# Mutating a helical minibinder against an antibiotic biosynthesis monooxygenase

The target was an antibiotic biosynthesis monooxygenase from the FCB group of bacteria, or possibly one domain of it: MDQSVYWNLELHIKPEKKDTLQSLIDDMSASTKENEAGTLNYEWQVNEDMTECHIFERYTDSDALMVHLGNFQANFAERFFGILDIKRWQVYGNPNDQVKETLGSMGAQFLGRAGGFSR

The starting design was a helical minibinder of 80 residues: MSLREQAEAKVERLEEIVEELEEDEELREVAKRIDKKVRRLKKKLEENPGMSDEELENLGDKLLAIFFEYERAKAEKARQ

A model of the two together, with the target as the first chain:
Amino acid sequence: MDQSVYWNLELHIKPEKKDTLQSLIDDMSASTKENEAGTLNYEWQVNEDMTECHIFERYTDSDALMVHLGNFQANFAERFFGILDIKRWQVYGNPNDQVKETLGSMGAQFLGRAGGFSR
Amino acid sequence: MSLREQAEAKVERLEEIVEELEEDEELREVAKRIDKKVRRLKKKLEENPGMSDEELENLGDKLLAIFFEYERAKAEKARQ
């Protein structure tokens, strides 16, 4: 059964900090790749004028997501929010109750599966 | 740093954030709400020196949720 949890996080880039964004992307991507086998996608996108940033994140399951959240909290949270603001956070897939409670308290919205397929 | 020391550092940072927010009349209610939450978690930390790693991680998650609340309020103000 597919237990994945995933989203496309929509962020605004603080104009005065945009020159520092690439080093954050590099550091967070390297850390996630090295330490998080359960993070299956971690893909950063920016628009041409560097005002908006999206991150596509896909986790094997809720436990893998909680590992990422712990690493984010420990190593990156303050630096991340010094550069970026969340505009929209909508969670898909099959989050467990712990993830719903934790991410919900952080402002995430949850959309349930209504149909379709994933391979 | 230990999980307790990490939590204590996050409390201290959030206390600084509350002070900054209190300087802005539009964010006064947000500052008051955040301050109340931070004080409660600080008290829990101080009164429970024997907290398990699991309890400290859960407290850390709550501190991170407060940090998210602050960032949302800043972003909402910036859009106005």
């Amino acid at each position: 059964m597919d237990q994945s949890v995933y989203w496309n996080l929509e962020l605004h880039i603080k104009p005065e900090k945009k020159d520092t964004l690439q080093s954050l992307i590099d550091d967070m991507s390297a850390s996630t790749k090295e330490n998080e086998a359960g993070t299956l996608n971690y893909e950063w996108q920016v628009n041409e004028d560097m005002t908006e940033c999206h991150i596509f994140e896909r986790y094997t399951d809720s436990d893998a997501l909680m590992v990422h959240l712990g690493n984010f909290q420990a190593n990156f949270a303050e630096r991340f929010f010094g550069i970026l603001d969340i505009k929209r956070w909508q969670v898909y897939g099959n989050p467990n109750d712990q993830v719903k409670e934790t991410l919900g308290s952080m402002g995430a919205q949850f959309l349930g599966r209504a149909g379709g397929f994933s391979r | 740093m230990s999980l307790r020391e990490q939590a204590e550092a996050k409390v201290e940072r959030l206390e600084e954030i509350v002070e900054e927010l209190e300087e802005d009349e539009e964010l006064r209610e947000v500052a008051k709400r955040i301050d109340k939450k931070v004080r409660r978690l600080k008290k829990k930390l101080e009164e429970n020196p024997g907290m398990s790693d699991e309890e400290l991680e859960n407290l850390g998650d709550k501190l991170l949720a407060i940090f998210f609340e602050y960032e949302r309020a800043k972003a909402e103000k910036a859009r106005q």

The site on the target was built mostly from two helical stretches, one bearing M66, L69, F72, Q73, A74, A77, E78 and F81, and the other Q98, T102, S105 and M106. Target strands contributed H12, D85, I86 and W89, and a loop added G107.

Structures and binding effects alike came from a computer model that scored each interface, and none was measured. Each step mutated the incumbent, meaning the best design so far, and was judged against it. The first incumbent was the starting design, which could not be placed on the target with any confidence.

## The binder's third and first helices

Step 1, L to A at position 64, reduced predicted binding. The mutation cut a leucine on the third helix back to a methyl group. Alanine suits a helix but offers much less nonpolar surface to bury, which may have been the cost. Neither version had a reliable pose, so there were no contacts to check that against.

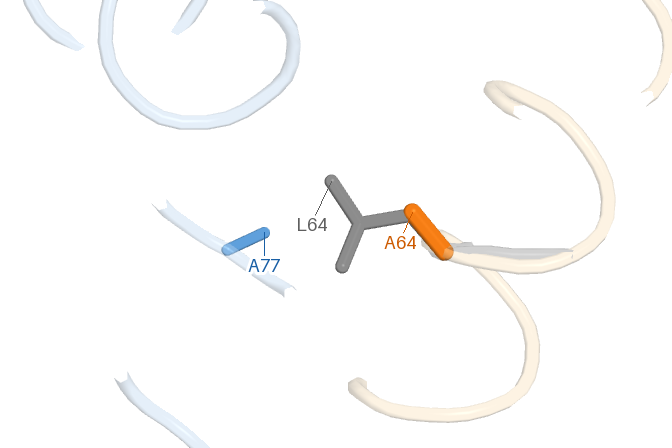
L to A at binder position 64, with the old binder laid onto the new pose, the old side chain in gray, the new one in orange and target A77 in blue. These views use one predicted model apiece and draw its polar contacts as dashes; the text follows the consensus of the predictions, so the two can differ.

In step 2, E to L at position 71 was predicted to impair binding. This was the opposite kind of exchange, adding nonpolar surface to the third helix and removing a charge. The binder's placement remained uncertain, so extra hydrophobicity at this spot was evidently not enough to define an interface.

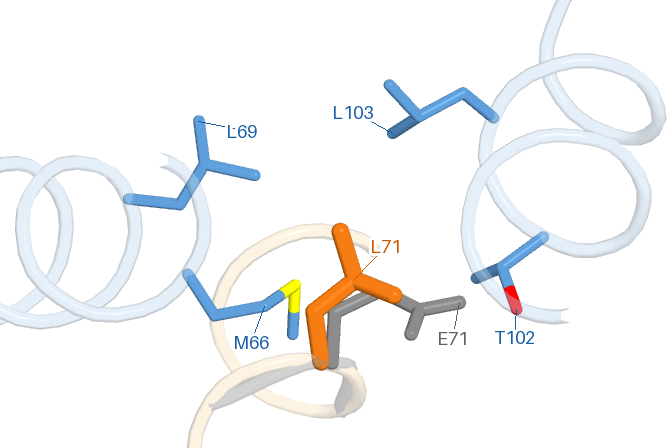
E to L at binder position 71, with the old binder laid onto the new pose and target M66, L69, T102 and L103 drawn.

Step 3 made K to L at position 10, and predicted affinity fell. On the first helix, leucine kept some of lysine's aliphatic character but gave up its charge and its hydrogen-bonding tip. With no dependable docking before or after, the loss could not be traced to a contact.

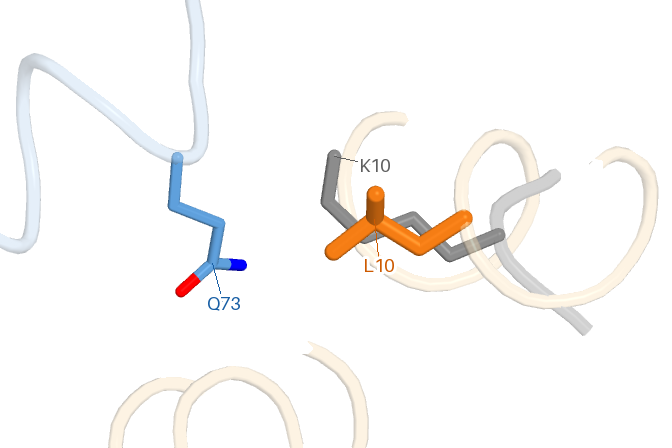
K to L at binder position 10, shown with target Q73.

F to E at position 68, in step 4, was inferior by the score. A large aromatic ring on the third helix became a carboxylate, which is expensive to take out of water. That would plausibly suit a site rich in nonpolar residues poorly, although the pose was again unresolved.

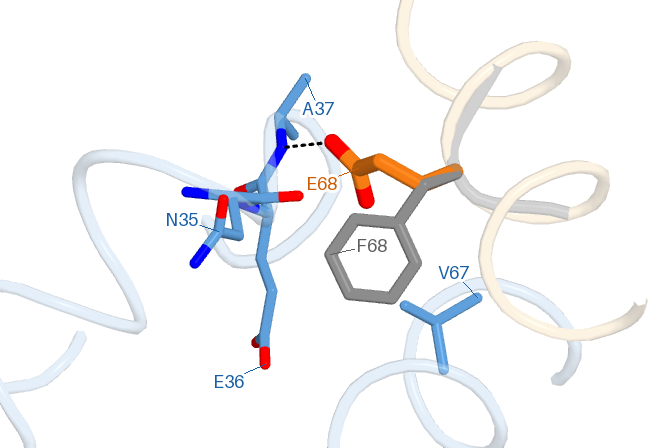
F to E at binder position 68, with the old binder superimposed on the new pose and target N35, E36, A37 and V67 drawn.

Step 5, A to G at position 65, was predicted to be harmful. Glycine removes a methyl group and makes a helix more costly to hold in shape, and either effect could have mattered. This variant did not settle on the target either, and the starting design remained the incumbent.

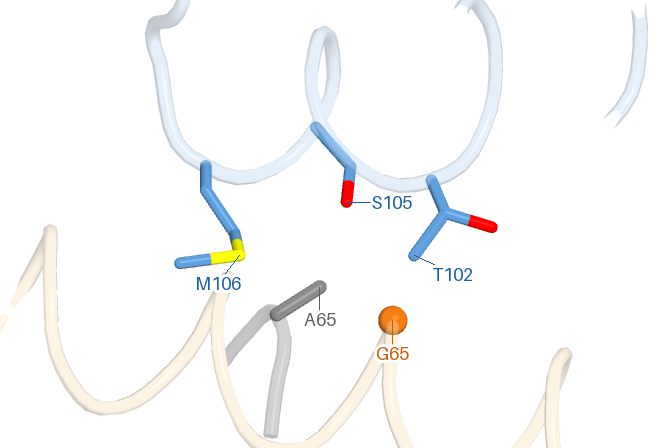
A to G at binder position 65, shown with target T102, S105 and M106.

With D to P at position 61, in step 6, predicted affinity rose sharply. The binder now took up a well-defined pose, yet the proline itself only grazed target M66, Q73, T102 and M106, too lightly to explain so large a gain. Removing a carboxylate beside two methionines may have eased burial of this face. Proline, which lacks a backbone NH, may also have bent the third helix into a better fit. The step could not separate these ideas. The variant became the incumbent.

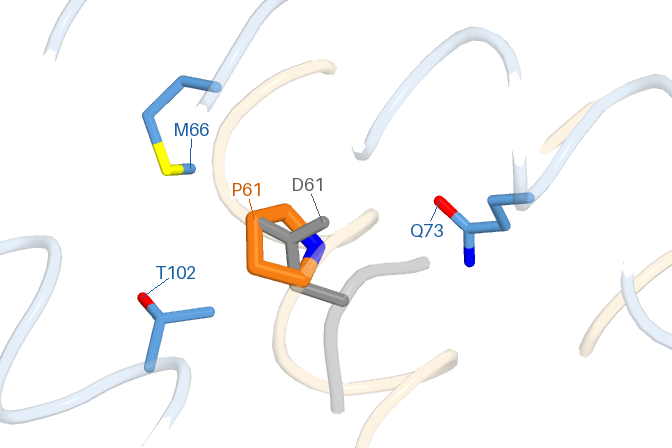
D to P at binder position 61, shown with target M66, Q73 and T102.

## The edges of the interface

Step 7, Q to E at position 6, greatly reduced predicted binding. Neither the glutamine nor the glutamate made a consistent contact with the target from the first helix, so the contacts did not explain the result. The two side chains are nearly the same shape, which pointed tentatively to the added negative charge. The binder kept Q6.

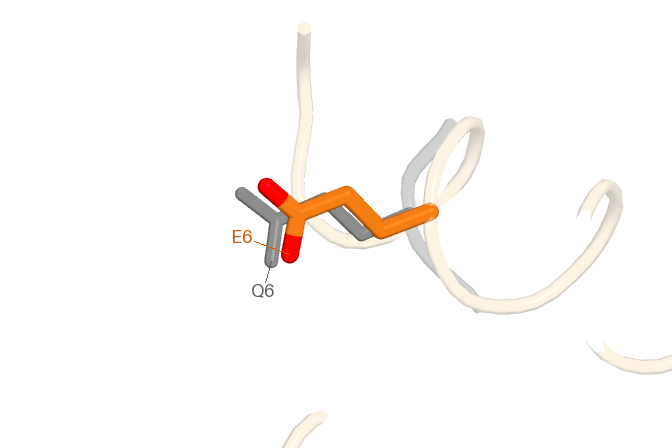
Q to E at binder position 6, with no target residue near enough to be drawn.

In step 8, R to Y at position 79 was predicted to improve binding. Near the end of the third helix, the arginine had only brushed target D85, despite their opposite charges. The tyrosine lay against target H12 and D85 and formed a hydrogen bond with D85. A rigid ring with a polar tip probably suited this polar patch of strand better than a long, flexible chain did. The mutation was carried forward.

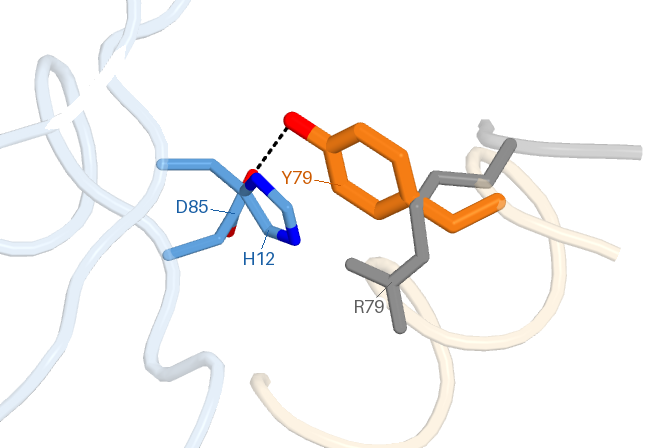
R to Y at binder position 79, shown with target H12 and D85.

Step 9 combined V to I at position 11 with G to L at position 60, and the pair was superior by the score. Binder position 11, on the first helix, had no persistent target contact in either form. On the third helix, binder G60 had made a backbone hydrogen bond to target Q73, and leucine kept that bond while also packing against Q73.

The first helix gained contacts too: binder Q6 came to rest on target A74, and binder K10 hydrogen-bonded to the backbone of target Q73. Leucine may have both steadied its helix and added contact surface, while isoleucine may have adjusted the binder's internal packing. Neither was tested alone, so the gain belonged to the pair, and both entered the incumbent.

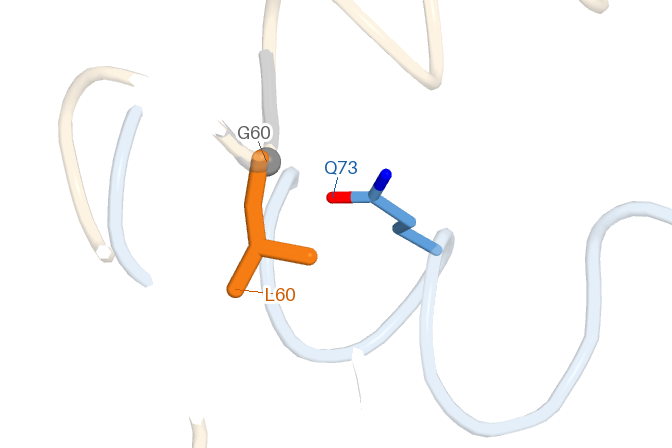
G to L at binder position 60, shown with target Q73.

## The hydrophobic patch around target F81

Step 10, F to V at position 68, left predicted binding essentially unchanged. The phenylalanine had reached across target F72, F81, I86, W89 and M106, whereas valine touched only F81 and M106. Its neighbors appeared to take up the slack, as binder L64 met target F72, binder R72 met target I86 and binder P61 met target M66, although binder A65 lost its contact with target S105. That redistribution may explain why so much smaller a side chain was tolerated. The incumbent kept F68.

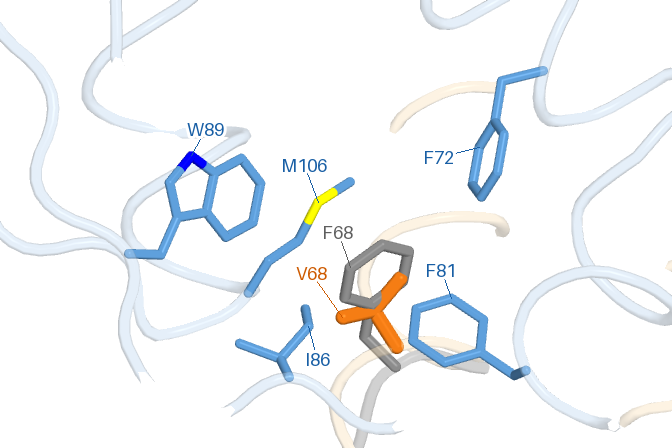
F to V at binder position 68, shown with target F72, F81, I86, W89 and M106.

F to M at position 68, in step 11, was predicted to be harmless but brought no clear gain, and it was not adopted. Methionine likewise retained only target F81 and M106, and binder L64 again picked up target F72. Taken together, the variants suggested that this position needed nonpolar character more than it needed a ring. The loss with glutamate fitted that reading, though it had come in the undocked starting design.

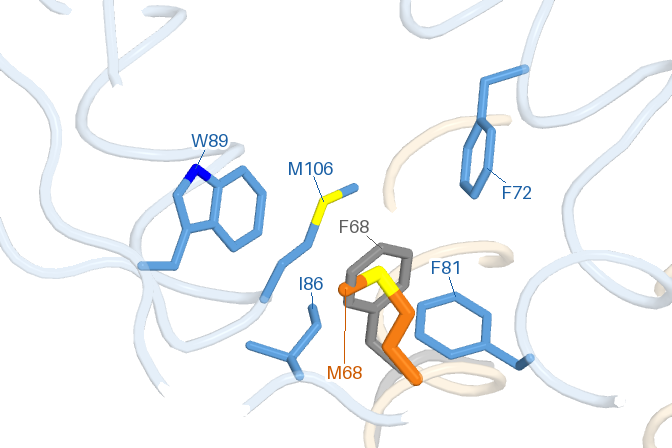
F to M at binder position 68, shown with target F72, F81, I86, W89 and M106.

Step 12 made E to Y at position 71, and predicted affinity fell steeply. The glutamate had leaned on target F81, presumably through its methylene groups. Tyrosine touched both A77 and F81 of the target, but the binder shifted. Binder P61 gained contacts with target M66 and Q98, while binder Q6 left target A74. Binder K10 lost its packing on target Q73 and traded its bond to that residue's backbone for another hydrogen bond to Q73.

The ring probably could not be accommodated without disturbing the first helix's fit. Leucine had also been inferior here in the starting design, so glutamate's charge or polarity may have mattered as well.

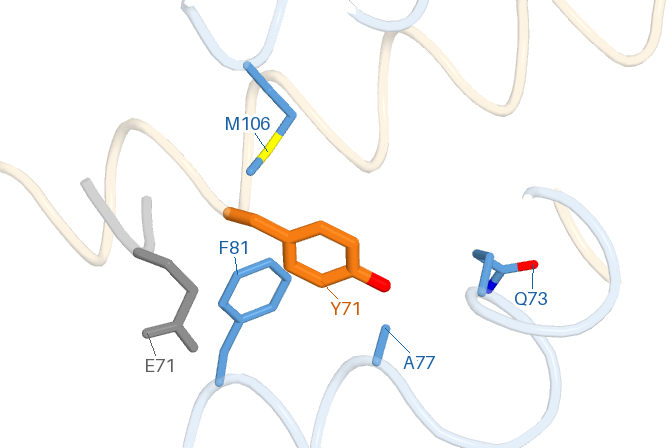
E to Y at binder position 71, shown with target Q73, A77, F81 and M106.

## The contact with target S105

In step 13, A to F at position 65 was predicted to be very harmful. The alanine had sat against target S105, and with phenylalanine in its place the binder no longer had a trustworthy pose at all. The simplest inference was that the two helices approached closely enough here to admit a methyl group but not a benzyl group.

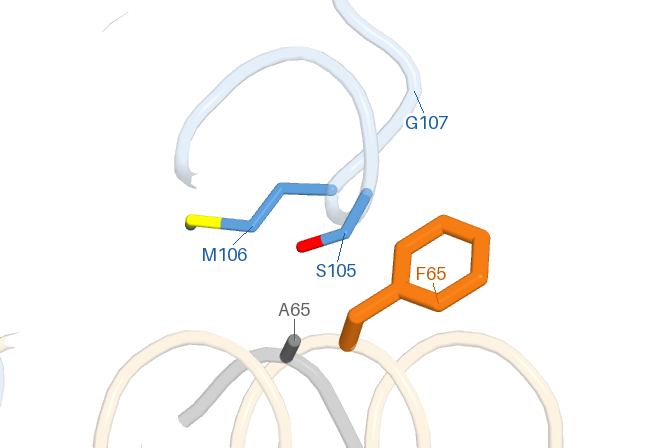
A to F at binder position 65, shown with target S105, M106 and G107.

Step 14, A to P at position 65, was far inferior by the score. Proline kept the contact with target S105 and added target M106, but binder Q6 came off target A74 and binder L60 stopped packing against target Q73. A second proline, one turn from binder P61, may have distorted the helix. Glycine, phenylalanine and proline had each done worse than alanine, consistent with a need for a small residue that favors a helix. The incumbent kept A65.

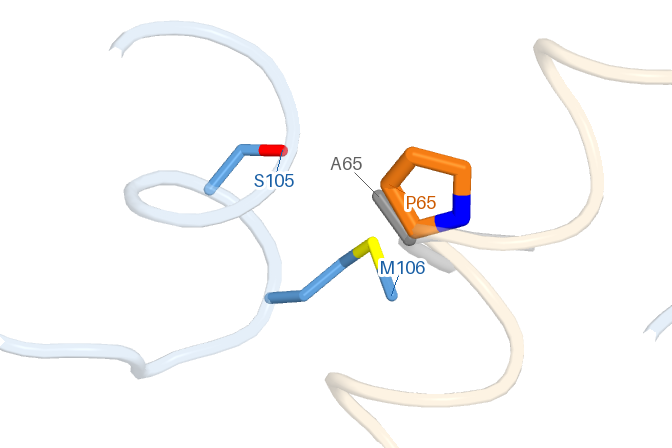
A to P at binder position 65, shown with target S105 and M106.

## Around target Q73 and M106

L to K at position 60, in step 15, reduced predicted binding. The backbone hydrogen bond to target Q73 survived, as it could with many side chains, but the packing against Q73 disappeared, along with the contact between binder Q6 and target A74. Leucine's branched, nonpolar surface probably covered the glutamine better than lysine, whose charged end prefers water. This supported a role for binder L60, which stayed, without settling what binder I11 had contributed.

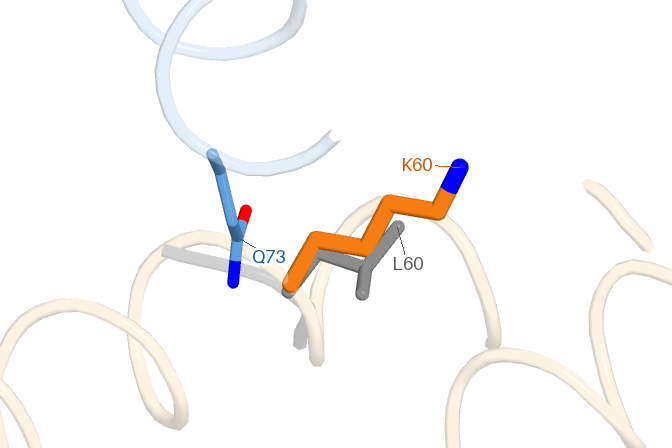
L to K at binder position 60, shown with target Q73.

Step 16, L to T at position 64, was predicted to impair binding severely. The leucine had nestled among target L69, Q73 and M106. Threonine still touched Q73 and M106 and even gained a hydrogen bond to Q73, but it no longer reached L69. Meanwhile binder L60 lost both its backbone bond and its packing with target Q73, and binder Q6 lost target A74.

The new hydroxyl may have drawn the target glutamine away from its former partner, so that one added hydrogen bond cost a wider network. Since alanine had also been inferior at this position, leucine's nonpolar reach was the likely common factor, and it was retained.

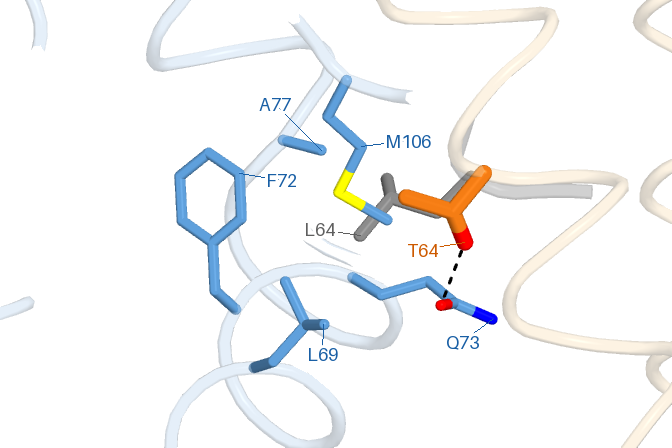
L to T at binder position 64, shown with target L69, F72, Q73, A77 and M106.

With R to Y at position 72, in step 17, predicted affinity fell. The arginine had hydrogen-bonded to the backbone of target M106, at the end of a helix, where free carbonyls tend to welcome a positively charged donor. Tyrosine lost that bond and lay instead against target M66, L69 and G70, on another part of the site. The new packing apparently did not repay the loss, although the same exchange had been predicted to help at position 79. The incumbent stood.

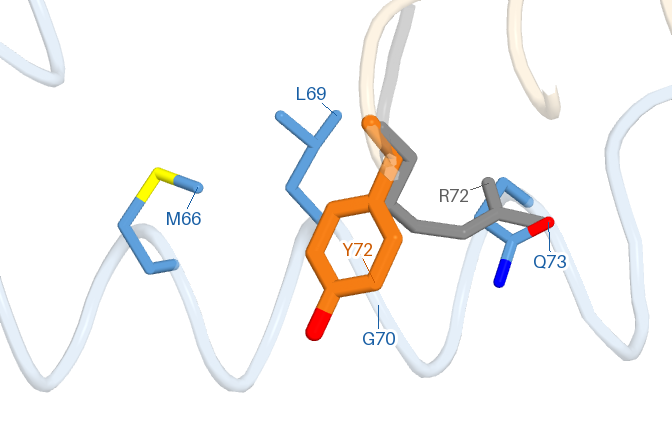
R to Y at binder position 72, with the old binder laid onto the new pose and target M66, L69, G70 and Q73 drawn.

## The interface as a whole

The best design was the incumbent from step 9, whose predicted binding was greatly improved over the start and whose interface was modelled with confidence. It carried V to I at position 11, G to L at position 60, D to P at position 61 and R to Y at position 79.

Its sequence was: MSLREQAEAKIERLEEIVEELEEDEELREVAKRIDKKVRRLKKKLEENPGMSDEELENLLPKLLAIFFEYERAKAEKAYQ

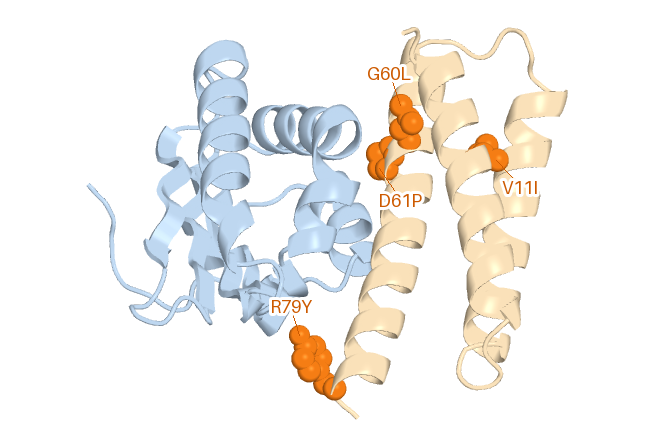
The whole final complex, with the target in pale blue, the binder in pale orange and the side chains that differ from the start as orange spheres.

The predictions favored a binder that presented a largely nonpolar face of its third helix to this target. That meant leucine at position 60 against target Q73, leucine at 64 among target L69, Q73 and M106, and a small alanine at 65 against target S105. Position 68 suited a hydrophobic side chain touching target F81 and M106, with phenylalanine, valine and methionine about equal. Binder F67 covered target A77, E78 and F81, though it was never mutated. Proline in place of aspartate at 61 was strongly favored despite its slight contact.

Around that face, the favored design had R72 bonded to the backbone of target M106 and Y79 bonded to target D85, with E71 resting on target F81. From the binder's first helix, Q6 lay on target A74, K10 engaged target Q73 and its backbone, and the untested R13 formed a salt bridge with target E78.

The predictions argued against glutamate at binder positions 6 and 68, leucine at 10, lysine at 60, shorter side chains at 64, bulky or helix-breaking residues at 65, leucine or tyrosine at 71, and tyrosine at 72. More broadly, they favored preserving the arrangement around target Q73 and A74, since every mutation that disrupted it reduced predicted binding, even when the new side chain gained a contact of its own.